The target is a BPTI/Kunitz inhibitor domain-containing protein from Bursaphelenchus.

Target sequence: MIVEVIFIFLISHVFCSEDYKNQCNLTITPNLSTKLEQCEGNKCKEGFECNKDICCPTKALICAQPMESGKEVVDYIHTGRFGYDPRLNNCIKFSYFGSEGNYNNFEKFQDCRALCA

Starting minibinder: QRPHGLRIDEIKTEEDMLEFLYGQFLHDYDEEKGKEFIRKYAKKKGLKLKTLEDLRKVIDAIMDELEDFFEEFLKFLQ

In silico complex, binder last:
């Protein structure tokens, strides 16, 4: 009981997000709990491409996803994120609540512009 | 985005574009003062607010000099 409570508490406070820069050479910064999958025979599901045995989201997938604010994190830090809007063909600022959402999520306007615009 | 003004598909007029830009950059400040400043800023830059392409260009101009943009706005409020 005590060990299970401590373990659950530690898991809820240790949030391991993917390192998209090192794994995929991407500048996106979503804080997702979902891990990137390993390639299967150098193949990945639609919207992903195999990069060194890791299925990385493609530019097409990233730039087409609607911006999502995600889930609030305790002691939320008020930093805006940028996402691409194809109707505008530009990046705009949106509120990011600290976790989850999707791949259309950049800390820097210029990184968003460079990938999607 | 819901907390930052009009959605892109709702933008049709110059006033809509000002409301959108206000929400993007100046939403913590007085709305009418924010919109007035943005209109003057676009005019000073020789930029129109007629089409989504115009809006794209105004966003680029603001982001290119973001610190100066805010500094000028705060002076405008005085």
């Amino acid at each position: 009981m005590i060990v299970e409570v401590i373990f659950i508490f530690l898991i809820s406070h240790v949030f391991c997000s993917e390192d998209y820069k090192n794994q995929c050479n991407l500048t996106i910064t979503p804080n997702l709990s979902t891990k990137l999958e390993q390639c299967e025979g150098n193949k990945c599901k639609e919207g992903f491409e195999c990069n060194k045995d890791i299925c990385c989201p493609t530019k097409a997938l990233i730039c087409a996803q609607p911006m999502e604010s995600g889930k609030e994190v305790v002691d939320y830090i008020h930093t805006g994120r940028f996402g691409y809007d194809p109707r505008l063909n530009n990046c705009i600022k949106f509120s990011y609540f600290g976790s989850e959402g999707n791949y259309n999520n950049f800390e820097k306007f210029q990184d968003c512009r460079a990938l999607c615009a | 985005q819901r907390p930052h003004g009009l959605r892109i598909d709702e933008i049709k007029t110059e006033e809509d574009m000002l409301e959108f830009l206000y929400g993007q950059f100046l939403h913590d400040y007085d709305e009418e003062k924010g919109k007035e400043f943005i209109r003057k800023y676009a005019k000073k830059k020789g930029l129109k607010l007629k089409t989504l392409e115009d809006l794209r260009k105004v966003i680029d101009a603001i982001m290119d000099e973001l610190e100066d943009f805010f500094e000028e706005f705060l002076k405008f409020l005085q």

All structures and binding outcomes here are computed predictions, and none has been measured in an assay.

The first mutant changes the starting binder, its parent, by F20->S, I59->Q and D60->Q. F20, in helix 1, rests on the target's I92. In helix 3, I59 lies against the target's F109, while D60 hydrogen-bonds to its N90 and forms a salt bridge with its R113. With these changes in place, the binder is predicted to underperform the parent by far. No reliable complex emerges, perhaps because nonpolar contact and a charge pair are surrendered together.

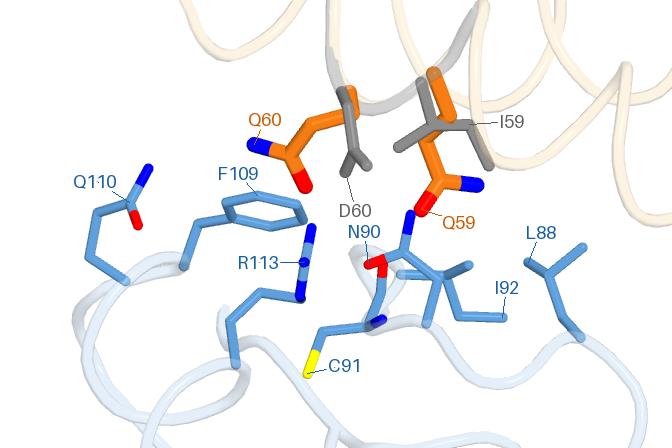
I59->Q and D60->Q near the target's N90, F109 and R113, with old side chains gray, new ones orange and target residues blue. Each close-up shows one of several predicted models, with close polar atoms joined by dashes; the discussion ignores those that don't recur across predictions.

R56->Y and D60->Y alter successive turns of helix 3, where R56 packs and hydrogen-bonds at the target's N89 and N90, close to the like-charged R113. Given both tyrosines, the binder is expected to bind much worse. Its position is unresolved; the rings may fit this polar patch poorly.

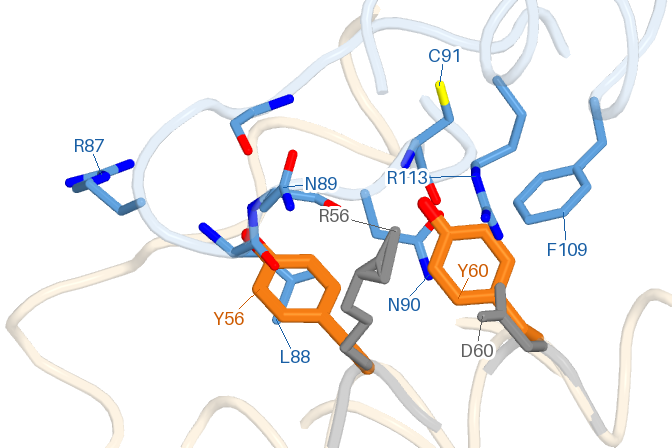
R56->Y and D60->Y beside the target's N89, N90 and R113.

R2->N changes a loop residue with no stable contact, and I59->R replaces a neighbor of the target's F109. Engineered into the parent, the pair is predicted to loosen binding greatly. The model finds no convincing placement. Arginine's charge is plausibly unwelcome at a nonpolar contact.

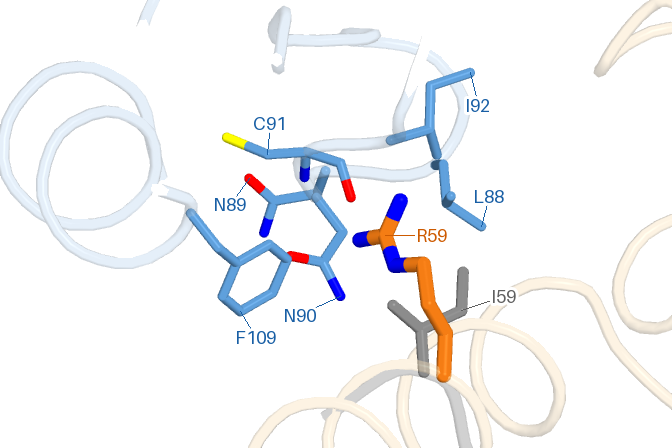
I59->R near the target's I92 and F109.

The next mutant combines L52->M, D60->N and M63->V in helix 3. L52 touches the target's L88, D60 its N90 and R113, and M63 its F82 and F109. Taken together, the changes appear to disfavor binding strongly in the prediction. Without a dependable structure, the loss cannot be assigned among them.

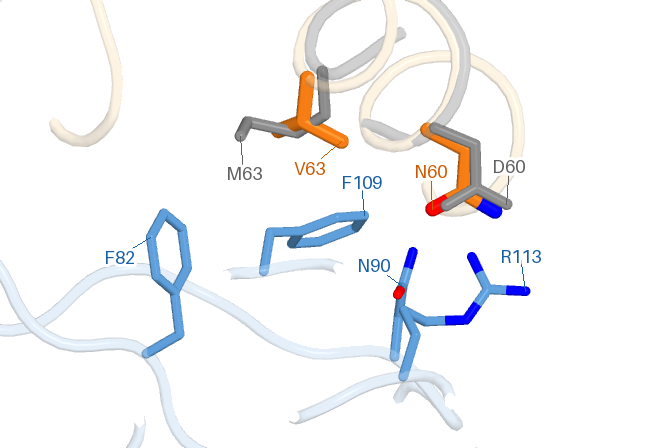
D60->N and M63->V near the target's F82, N90, F109 and R113.

L52->V and D60->N revisit the contacts with the target's L88, N90 and R113, leaving M63 intact. Against the parent, this mutant loses on predicted binding by a wide margin, again with no settled placement. Valine may fall short of the target's L88, although the neutralized aspartate could also matter.

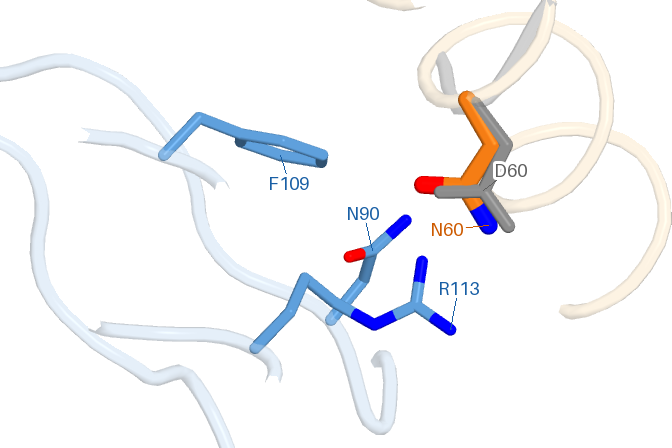
D60->N beside the target's N90 and R113.

R2->V, R56->M and I59->A alter the unengaged loop position and the residues facing the target's N89, N90 and F109. So changed, the binder is expected to fall far below the parent. No trustworthy complex forms in the model. Methionine lacks arginine's polar tip, and alanine may leave a gap beside the target's ring.

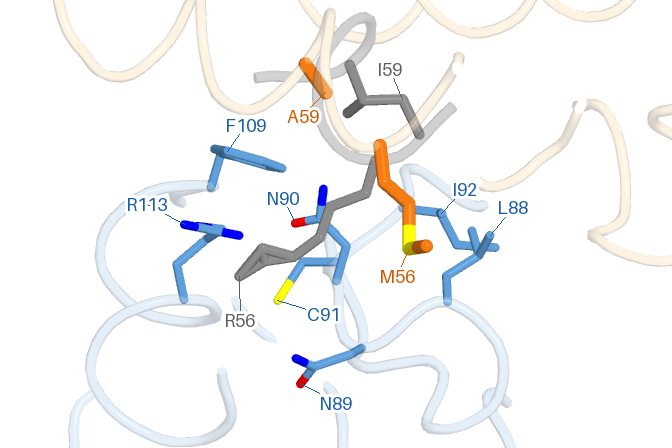
R56->M and I59->A near the target's N89, N90 and F109.

P3->F and I8->V lie in the binder's N-terminal loop. P3 only grazes the target's S95, while I8 sits against its D85, R87 and L88. If given these changes, the binder is predicted to bind better, and this mutant becomes the parent. F3 spreads over the target's T79, G80, K93 and F94, and V8 keeps isoleucine's partners. The binder's H4 loses a hydrogen bond to the target's S95, but the backbone of R2 now bonds there, and Q1 reaches the target's M67. The ring's added surface is a plausible cause, though neither change is tested alone.

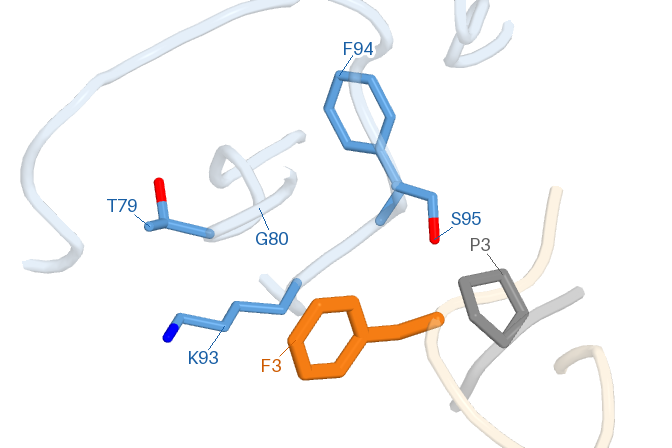
P3->F among the target's T79, G80, K93, F94 and S95.

Q1->M, I59->V and D60->Q follow. Q1 touches the target's M67 and F94, I59 its F109, and D60 its N90 and R113. Introduced into the new parent, they are predicted to weaken binding severely. The arrangement is uncertain, but even trimming position 59 by one carbon may be costly.

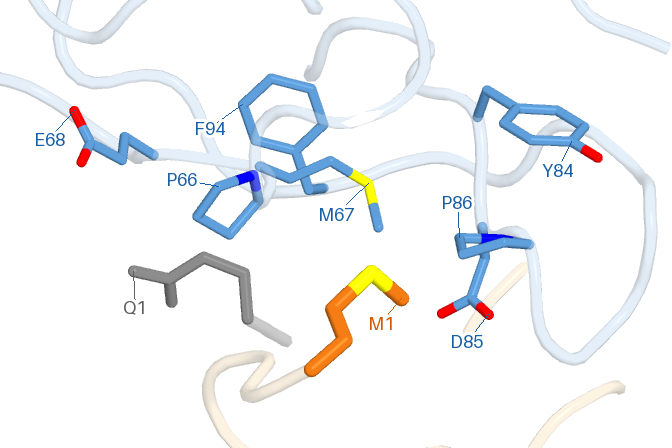
Q1->M near the target's M67 and F94.

The next changes are H4->Y, D9->E and M63->Q. H4 now lacks a lasting contact, D9 just brushes the target's R87, and M63 lies on its F82 and F109. Together they appear roughly neutral for predicted binding, so the parent stays. Y4 covers the target's G80, K93, F94 and S95, E9 packs against its R87, and Q63 retains only its F109. F3 trades the target's T79 and K93 for M67 and I92, suggesting that the adjacent rings compete for one surface.

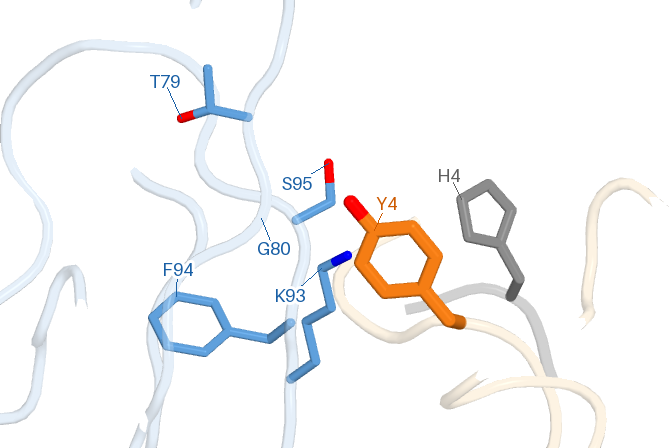
H4->Y beside the target's G80, K93, F94 and S95.

H4->Y is then paired with D60->N, changing the unengaged histidine and the salt-bridge partner of the target's R113. Against the parent, the mutant loses on computed binding. Y4 covers the same patch and hydrogen-bonds to the backbone of the target's G80, while N60 hydrogen-bonds to its N90 and R113. However, Q1 leaves the target's M67 and F3 its T79. Loop rearrangement or the missing charge pair may outweigh the new contacts.

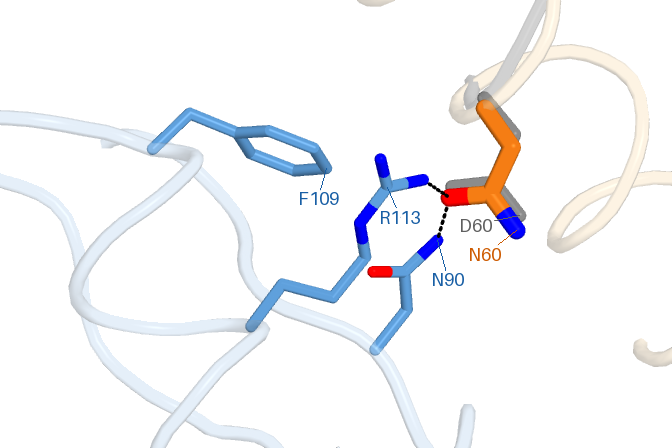
D60->N with the target's N90, F109 and R113.

F3->E and F20->H replace the ring on the target's T79, G80, K93 and F94 and the ring on its I92. With both in place, the binder is predicted to do far worse than the parent. It cannot be placed reliably, possibly because polar side chains substitute poorly for phenylalanine's nonpolar face.

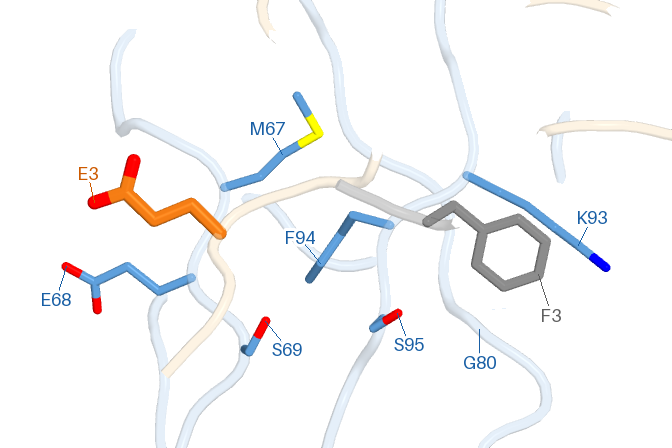
F3->E near the target's G80, K93 and F94.

Q1->H, L52->G and I59->Y change contacts with the target's M67 and F94, its L88, and its F109, respectively. Given this set, the binder is expected to bind much more weakly. No clear complex is obtained. Glycine removes a side chain and tends to destabilize helices, while tyrosine may be too bulky at position 59.

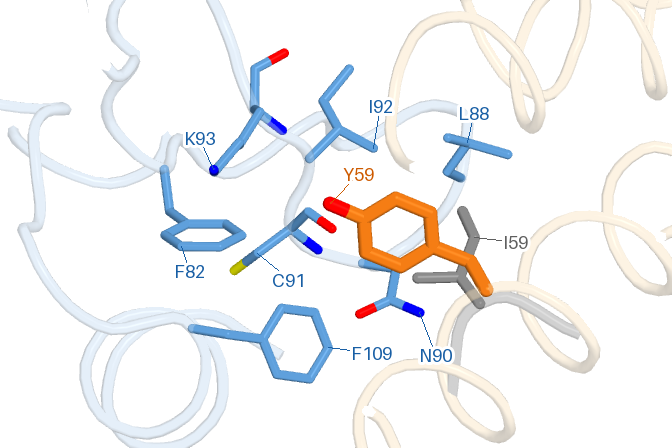
I59->Y near the target's F82, I92 and F109.

R56->E reverses the charge facing the target's N89 and N90, near its R113, and M63->A shortens the residue on its F82 and F109. Engineered into the parent, they loosen predicted binding greatly. E56 hydrogen-bonds to the target's N89 and packs on its L88 but leaves its N90. A63 touches the target's F109 and R113, while I59 slips from F109 toward N90. Any relief of charge repulsion seems too small to pay for the disturbed packing.

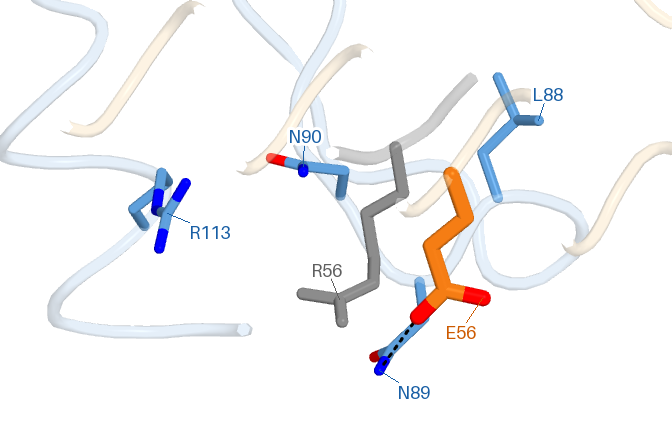
R56->E among the target's L88, N89, N90 and R113.

F20->Y, L52->F and L55->H alter the ring on the target's I92 and both helix 3 leucines on its L88. Taken together, they appear to disfavor binding heavily in the model. With no credible placement to inspect, crowding and added polarity at these nonpolar contacts remain conjectures.

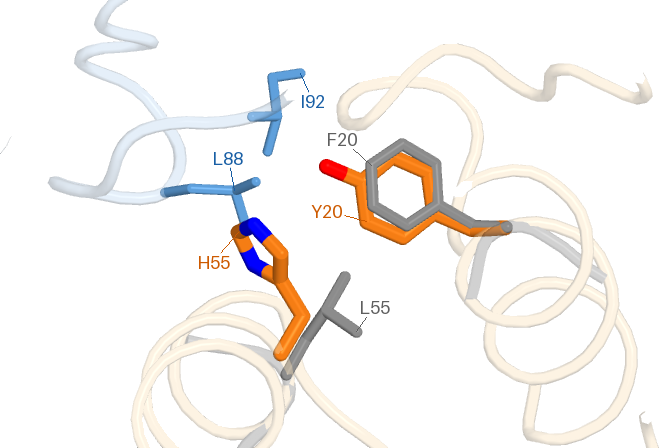
F20->Y and L55->H near the target's L88 and I92.

D9->E, D60->N and M63->Q come together next. D9 skims the target's R87, D60 bonds to its N90 and R113, and M63 meets its F82 and F109. Against the parent, this mutant is predicted to win on binding, and it becomes the new parent. The longer E9 forms a salt bridge with the target's R87. N60 hydrogen-bonds to the target's N90 and R113, Q63 stays on its F109, and the binder's unchanged D64 takes over the salt bridge to R113. The charge clash between the binder's R56 and that arginine also disappears. Since each change has appeared in a mutant that brought no gain, the benefit probably depends on the combination.

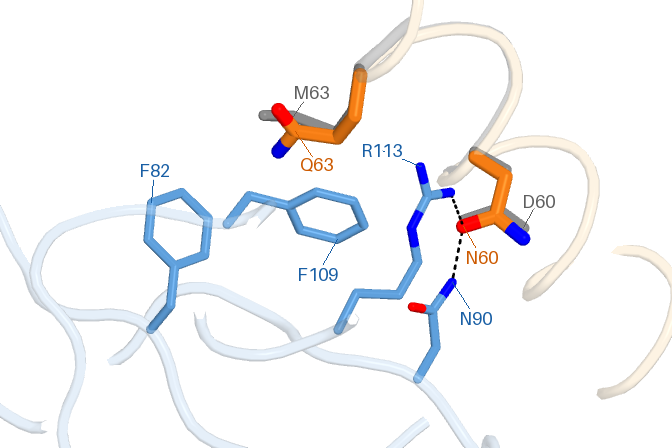
D60->N and M63->Q with the target's F82, N90, F109 and R113.

F3->E and F20->E replace the rings now lying on the target's K93 and F94 and on its I92. With these glutamates in place, the binder is expected to underperform the parent badly. The complex is unresolved, and the likely cost of putting charges at nonpolar contacts echoes the earlier replacement of both rings.

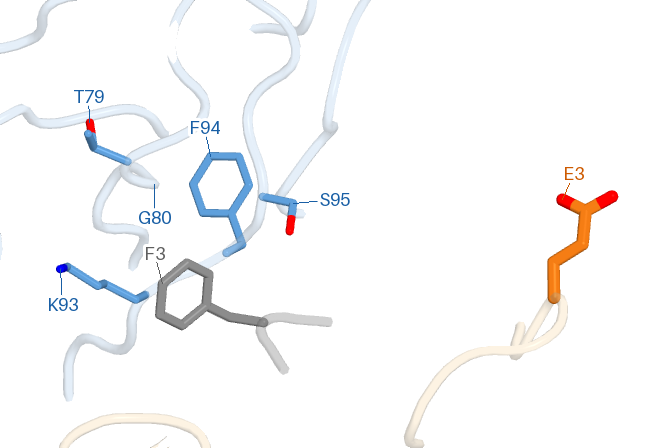
F3->E beside the target's K93, F94 and S95.

The best design carries P3->F, I8->V, D9->E, D60->N and M63->Q. It is predicted to bind far better than the starting binder, with a confidently modelled interface.

Final sequence: QRFHGLRVEEIKTEEDMLEFLYGQFLHDYDEEKGKEFIRKYAKKKGLKLKTLEDLRKVINAIQDELEDFFEEFLKFLQ

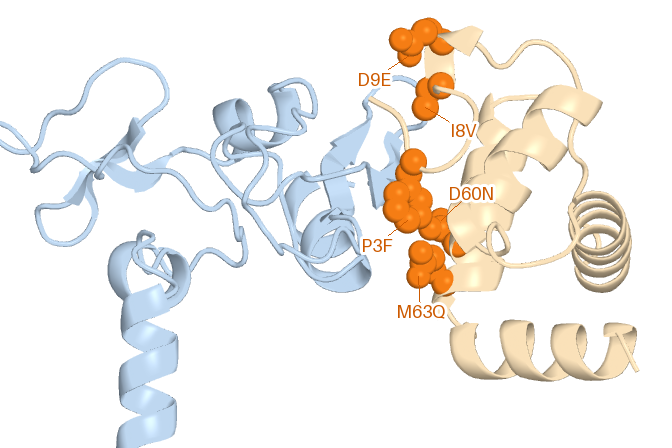
The final complex, with the target pale blue, the binder pale orange and side chains that differ from the start as orange spheres.

The predictions favor nonpolar side chains along the middle of this interface: phenylalanine at binder position 3 against the target's K93 and F94, phenylalanine at 20 on its I92, leucines at 52 and 55 on its L88, and isoleucine at 59 on its F109. Valine suffices at 8. Around these, they favor acids at 9 and 64 for the target's R87 and R113, arginine at 56 along its N89 and N90, and asparagine at 60 when accompanied by E9 and Q63.

They discourage polar replacements for the two phenylalanines, an acid at 56, and smaller, bulkier or polar residues at 52 and 59, while tyrosine at 4 adds contacts without a predicted gain. Because every mutant carries several changes, these preferences are firmer for the combinations than for any single position.